# Reshaping a nanobody against a Leucobacter tail assembly chaperone

The starting design is a nanobody that sits against a largely helical surface of a tail assembly chaperone from Leucobacter. All structures and effects on binding are computed, and none has been tested experimentally.

Target: MTETTRTKSAKKPADHKPANTATVKVKYAGAEFEVPVGAASSARLLRLLEKNAIAAAIERLIGDDGYDRLLDAIEDGFGTDDMEKVAEFLGKALEAAGAKN

Starting nanobody: QVQLVESGGGLVQAGGSLRLSCAASGYTSKIFQMGWYRQAPGKERELVAGIIWSSDATYYADSVKGRFTISRDNAKNTVYLQMNSLKPEDTAVYYCAASLYDYAGLNYWGQGTQVTVSS

Numbering is sequential along each chain and follows no antibody scheme. In CDR1, Phe32 rests on target Ile54, Ala87 and Leu90, while Gln33 hydrogen-bonds to target Asn52 and the Leu49 backbone. CDR2 covers target Leu46, Leu49, Leu90 and Gly91. CDR3 meets target Glu50 and Asn52 and reaches the helix bearing Met83. Framework residues, including Tyr37 and Leu47, also touch the target.

Each candidate carries substitutions in the nanobody and is compared with the incumbent, the best design so far.

## Phe32→Val/Gln33→Leu

Phe32 covers target Ile54, Ala87 and Leu90, and Gln33 bonds to target Leu49 and Asn52. The candidate ranks lower and has no reliable modeled placement. Reduced nonpolar coverage, lost hydrogen bonds or both could be responsible.

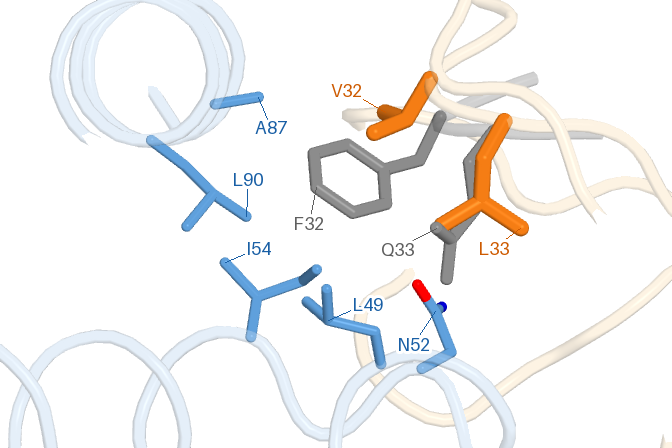
Phe32→Val/Gln33→Leu, with old side chains gray, new ones orange, and target Leu49, Asn52, Ile54, Ala87 and Leu90 blue. These views use one predicted model apiece and draw its polar contacts as dashes; the discussion ignores those that don't recur across predictions.

## Thr58→Trp

Thr58 in CDR2 only grazes target Ala99. Tryptophan is predicted to be tolerated, with no real gain, so the incumbent stays. The large ring also just brushes Ala99, suggesting that it finds little to pack against. Elsewhere, nanobody Lys65 gains contact with target Asn101, while nanobody Tyr59 loses target Leu49.

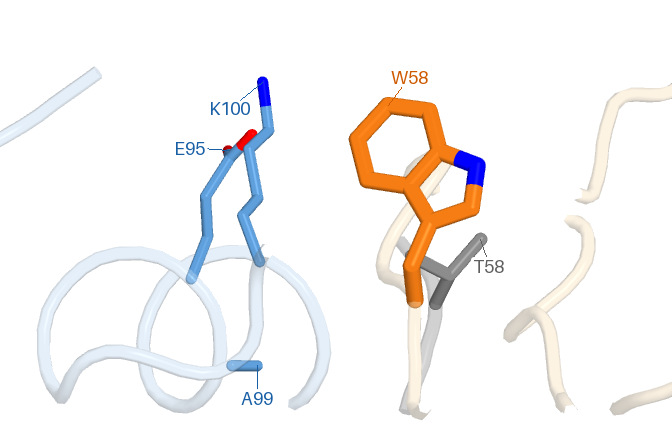
Thr58→Trp near target Glu95, Ala99 and Lys100.

## Ser99→Arg

Ser99 in CDR3 lies against target Asn52. Arginine is computed to be unfavorable. The complex is too uncertain to assign contacts, but a long, charged side chain may not fit where serine does.

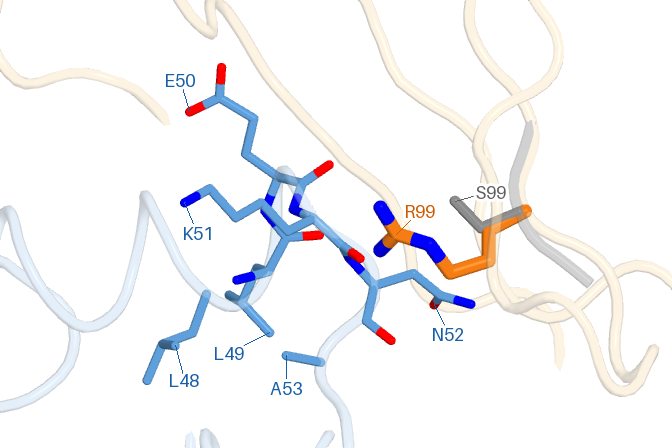
Ser99→Arg laid onto the earlier design's pose, beside target residues Leu48 through Ala53.

## Tyr101→Asp

Tyr101 in CDR3 leans on target Met83, Glu84 and Ala87. With aspartate, the candidate ranks lower and finds no dependable placement. The substitution probably gives up ring packing while bringing a negative charge toward target Glu84.

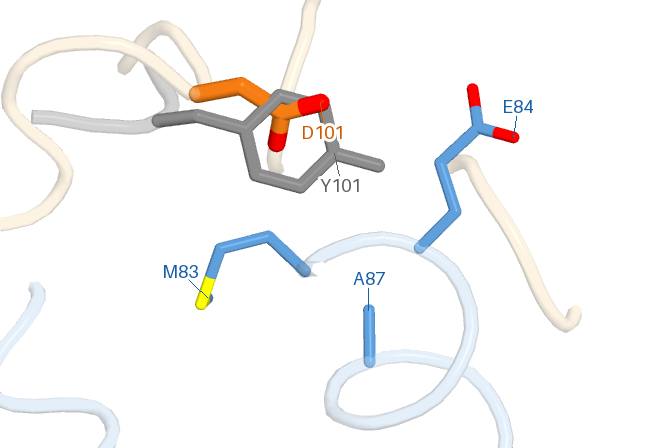
Tyr101→Asp laid onto the earlier design's pose, with target Met83, Glu84 and Ala87.

## Tyr103→Ser

Tyr103 in CDR3 makes no consistent contact with the target. Serine is predicted to be advantageous, and this candidate becomes the incumbent. The backbone of Ser103 now hydrogen-bonds to target Asn52. Because the bond comes from the main chain, the benefit may be indirect: removing a bulky ring could let the loop settle differently.

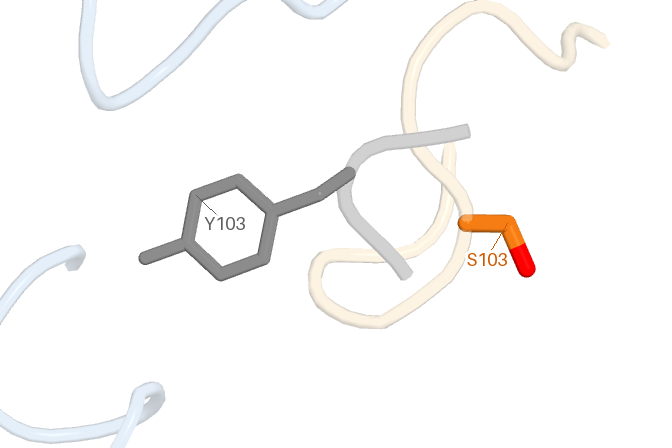
Tyr103→Ser, with the old binder laid onto the new pose and no target residue close enough to draw.

## Phe32→His/Tyr101→Val

Phe32 sits on target Ile54, Ala87 and Leu90, while Tyr101 now touches target Met83 and Glu84. The pair is predicted to be severely damaging, and no clear binding mode emerges. Histidine adds polarity to a nonpolar patch and valine shortens the reach, so either could contribute.

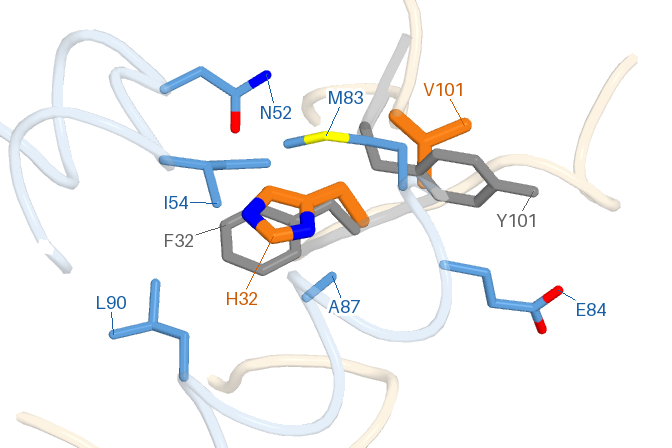
Phe32→His/Tyr101→Val laid onto the earlier design's pose, with target Ile54, Met83, Glu84, Ala87 and Leu90.

## Gln33→Leu

Gln33 hydrogen-bonds to target Asn52 and the Leu49 backbone. Leucine alone ranks far lower, leaving the nanobody's placement uncertain. It is similar in bulk to glutamine but cannot form side-chain hydrogen bonds, which suggests that the amide is what matters.

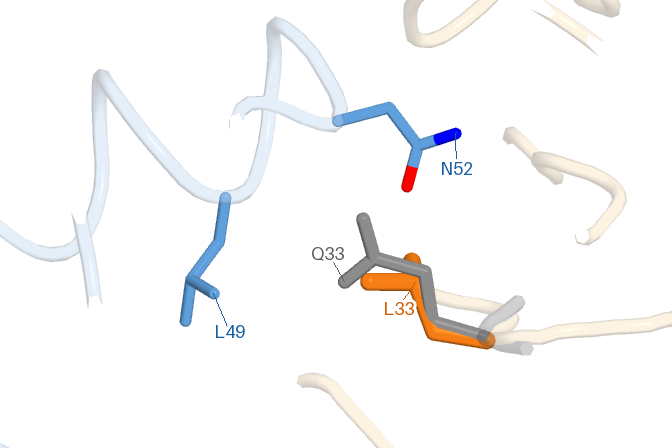
Gln33→Leu beside target Leu49 and Asn52.

## Phe32→Leu/Ser55→Phe

Phe32 contacts target Ile54, Ala87 and Leu90, and Ser55 in CDR2 meets target Gly91. Together the substitutions are computed to be unfavorable, with no trustworthy pose. Leucine may cover the patch less well than a flat ring, or Phe55 may crowd the target helix.

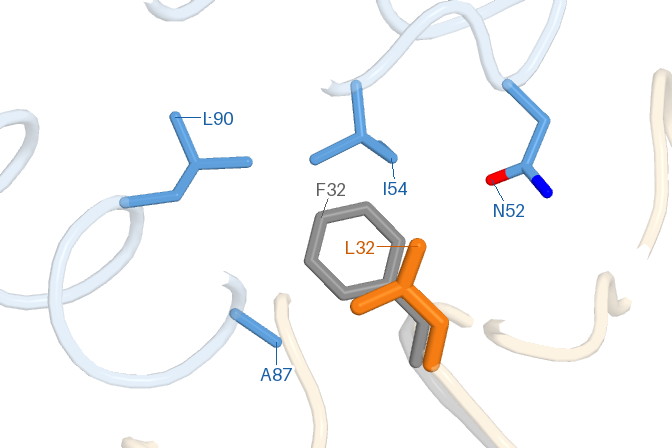
Phe32→Leu with target Asn52, Ile54, Ala87 and Leu90.

## Ile52→Tyr

Nanobody Ile52 nestles against target Gly91 and Leu94. Tyrosine is predicted to be strongly damaging, and its contacts cannot be assigned. Glycine lets a partner approach a helix closely, and the larger ring plausibly disrupts that fit.

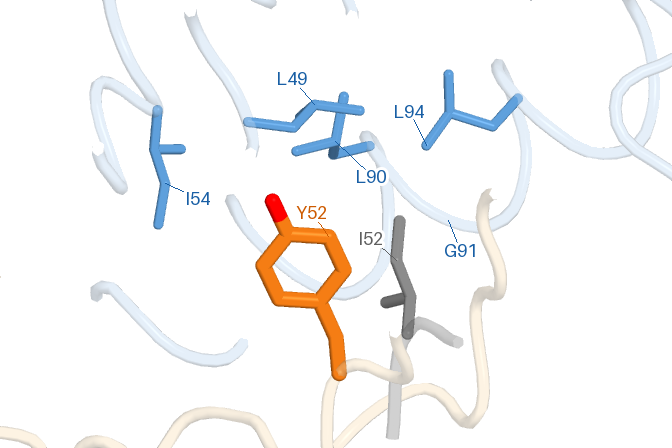
Ile52→Tyr among target Leu49, Ile54, Leu90, Gly91 and Leu94.

## Ser99→Ile

Ser99 still adjoins target Asn52. The isoleucine candidate ranks far lower and lacks a well-defined pose. Since both a charged and a nonpolar replacement fare poorly, the likely common problem is their extra size, though serine's hydroxyl may also matter.

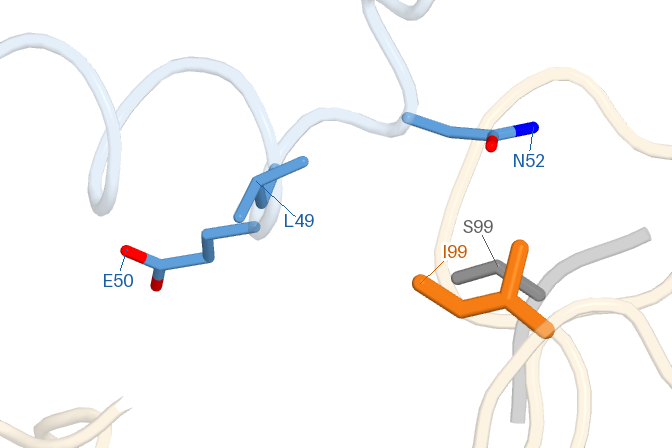
Ser99→Ile beside target Leu49, Glu50 and Asn52.

## Ile52→Leu

This substitution swaps nanobody Ile52, which touches target Gly91 and Leu94, for its isomer. Leucine is computed to be unfavorable, and the binding mode is unresolved. Size and hydrophobicity hardly change, so this result and the one for tyrosine point to a preference for isoleucine's shape, branched next to the backbone.

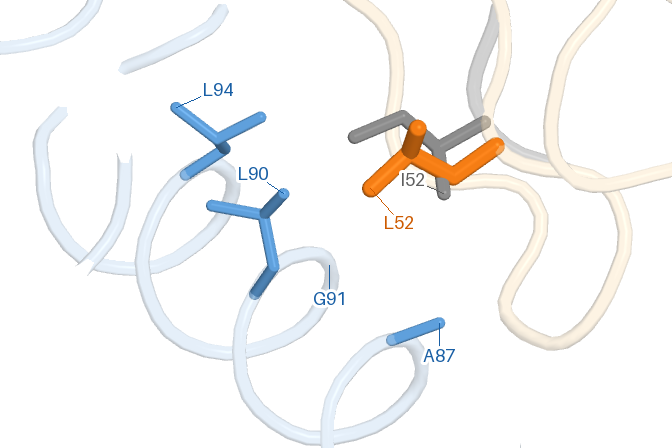
Ile52→Leu with target Ala87, Leu90, Gly91 and Leu94.

## Tyr101→Arg

Tyr101 rests against target Met83 and Glu84. Arginine is predicted to be highly damaging and yields no reliable complex. Although it could in principle pair with Glu84, an opposite charge apparently cannot replace the ring's packing.

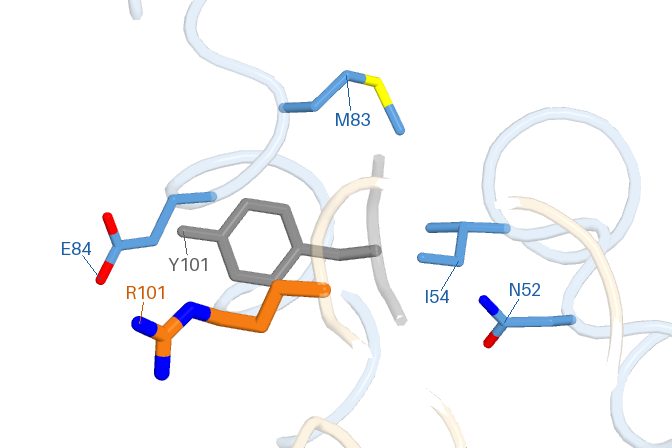
Tyr101→Arg with target Asn52, Ile54, Met83 and Glu84.

## Ala57→Leu

Ala57 in CDR2 touches target Gly91 and Glu95. Leucine ranks far lower. No settled pose is available to explain why, though its forked side chain may sit awkwardly against the helix.

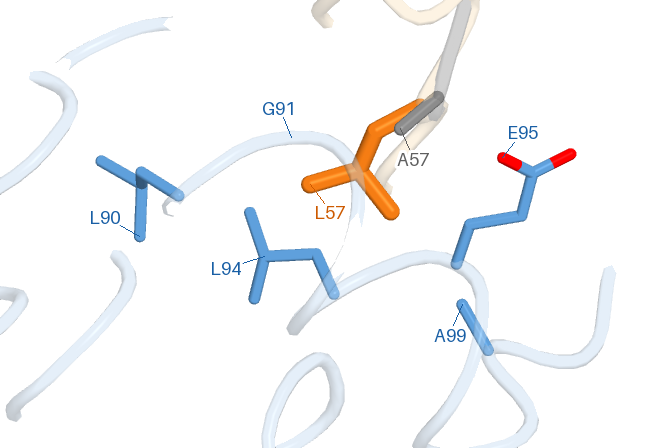
Ala57→Leu laid onto the earlier design's pose, near target Gly91, Leu94 and Glu95.

## Tyr101→Asp with Ser103 in place

Aspartate again replaces Tyr101, whose target partners in this incumbent are Met83 and Glu84. The substitution is computed to be strongly unfavorable, and the placement is again uncertain. With both charges disfavored here, loss of the ring is the simplest shared explanation.

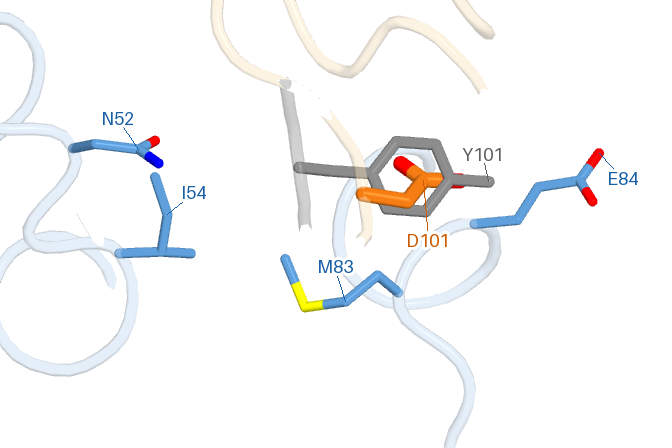
Tyr101→Asp near target Asn52, Ile54, Met83 and Glu84.

## Leu100→Tyr

Leu100 in CDR3 hydrogen-bonds through its backbone to target Asn52. Tyrosine is computed to be strongly favorable and joins Ser103 in the incumbent.

Tyr100 keeps the same bond, and the contacts change elsewhere. Nanobody Ser55 gains a hydrogen bond to the target's Gly91 backbone and packing against Glu95, while nanobody Ala57 trades target Gly91 for Leu94. Nanobody Ile52 loses target Gly91, and nanobody Gly66 loses its bond to target Asn101. The ring may reshape CDR3 and so reseat the nanobody, but its own contacts do not explain the gain.

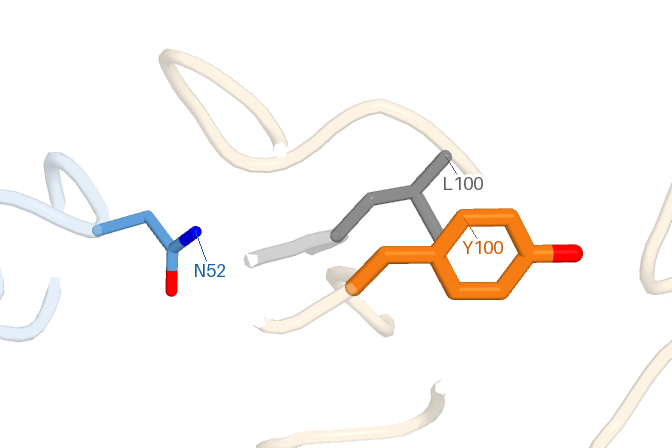
Leu100→Tyr beside target Asn52.

## Ala57→Tyr/Thr58→Val

Ala57 now meets target Leu94 and Glu95, and Thr58 hydrogen-bonds to the backbone of target Asn101. The candidate ranks higher, and both substitutions are carried forward.

Tyr57 lies against target Ala40 and Leu94 and hydrogen-bonds to the Ala40 backbone, while Val58 has no persistent contact. Nanobody Ile52 trades target Leu94 for Gly91, and nanobody Asp56 comes near the like-charged target Glu95. Unlike leucine, tyrosine offers a flat ring with a polar tip that can reach the target loop. That may explain the gain, although neither substitution is tested alone.

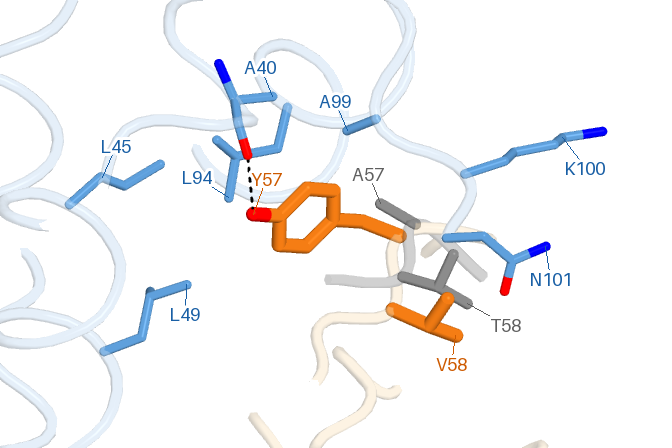
Ala57→Tyr/Thr58→Val with target Ala40, Leu45, Leu49, Leu94 and Asn101.

## Asn107→Phe

Asn107 in CDR3 hydrogen-bonds to the backbone of target Glu50. Phenylalanine is predicted to be very damaging. It presses against target Asn52, and the original bond disappears, as do the backbone bonds from nanobody Tyr100 and Ser103 to Asn52. The ring probably disturbs this polar network, and a bond gained from nanobody Tyr37 to target Glu50 does not compensate.

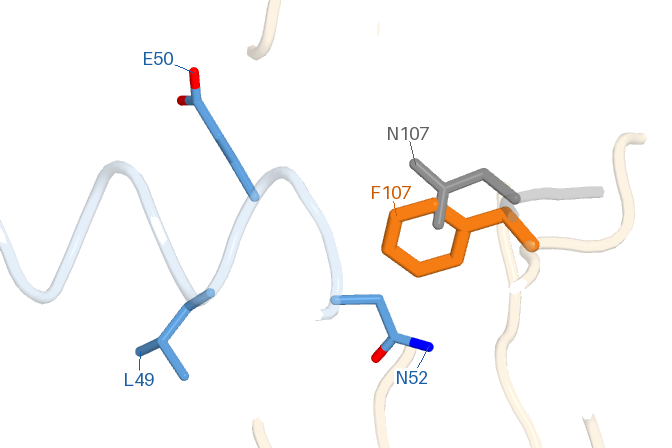
Asn107→Phe beside target Leu49, Glu50 and Asn52.

## Tyr100→Phe/Ser103→Thr

Tyr100 and Ser103 both bond to target Asn52 through their backbones. The candidate ranks about level with the incumbent, which is retained. Neither new residue keeps a steady hold on the target, but nanobody Lys30 forms a salt bridge with target Glu84, and nanobody Phe32 trades target Leu90 for Asn52. Some CDR2 packing is also lost. Gains and losses may roughly cancel.

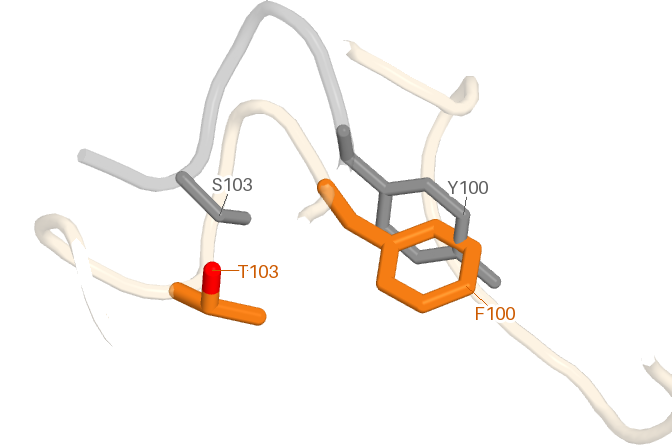
Tyr100→Phe/Ser103→Thr, with no target residue near enough to draw.

## Val58→Ile

Val58 has no lasting contact with the target. Isoleucine is predicted to be neutral, and valine stays. The added carbon finds no steady partner either, consistent with a position at the edge of the interface.

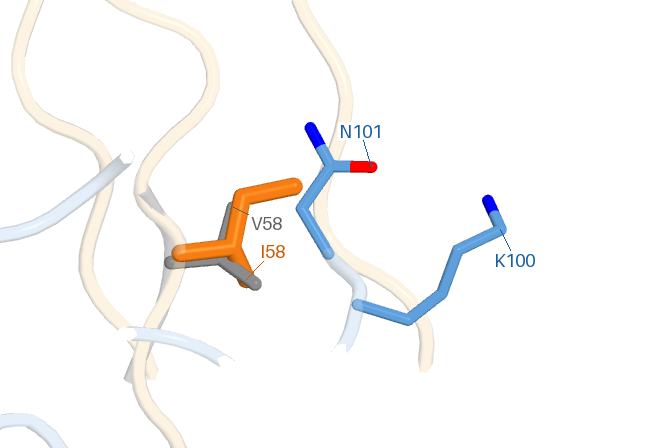
Val58→Ile near target Lys100 and Asn101.

## Ala57→Tyr/Thr58→Val/Leu100→Tyr/Tyr103→Ser

The best design combines these four substitutions. It ranks far higher than the start, and its interface is predicted with confidence.

Final nanobody: QVQLVESGGGLVQAGGSLRLSCAASGYTSKIFQMGWYRQAPGKERELVAGIIWSSDYVYYADSVKGRFTISRDNAKNTVYLQMNSLKPEDTAVYYCAASYYDSAGLNYWGQGTQVTVSS

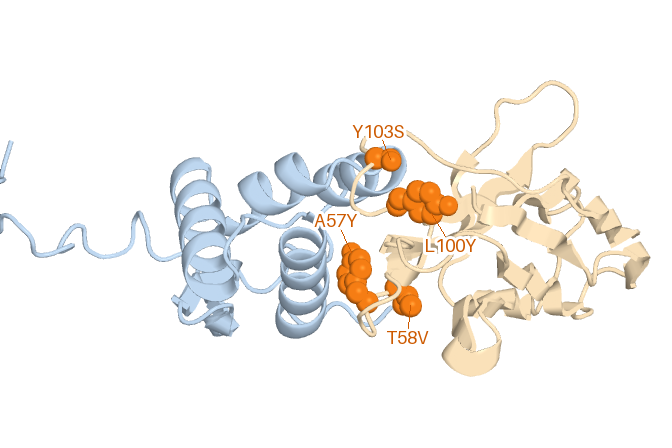
The final complex, with the target pale blue, the nanobody pale orange and the side chains that differ from the start as orange spheres.

## What this target wants from a binder

The predictions favor a polar network around target Leu49 through Asn52. The nanobody supplies it through the amides of Gln33 and Asn107 and the backbones of Tyr100, Ser103 and Gly105, with a small Ser99 alongside. Tyrosine at 100 and serine at 103 each improve the ranking, probably through loop shape, and phenylalanine and threonine are tolerated there as a pair.

Along the target's helices, they favor closely fitted packing. Nanobody Tyr101 needs its ring against target Met83, Glu84 and Ala87, and nanobody Ile52 its particular branching at target Gly91. Nanobody Phe32 appears worth keeping on the nonpolar patch, though it is never varied alone. Nanobody Leu47 and Tyr59 cover target Leu46, and Ser55 and Asp56 meet target Glu95. Nanobody Tyr57, favored together with Val58, extends the interface to target Ala40, while position 58 seems permissive.

The predictions argue against nonpolar replacements for the nanobody's amides at 33 and 107, bulk at 99, either charge at 101, leucine or tyrosine at 52, and leucine at 57.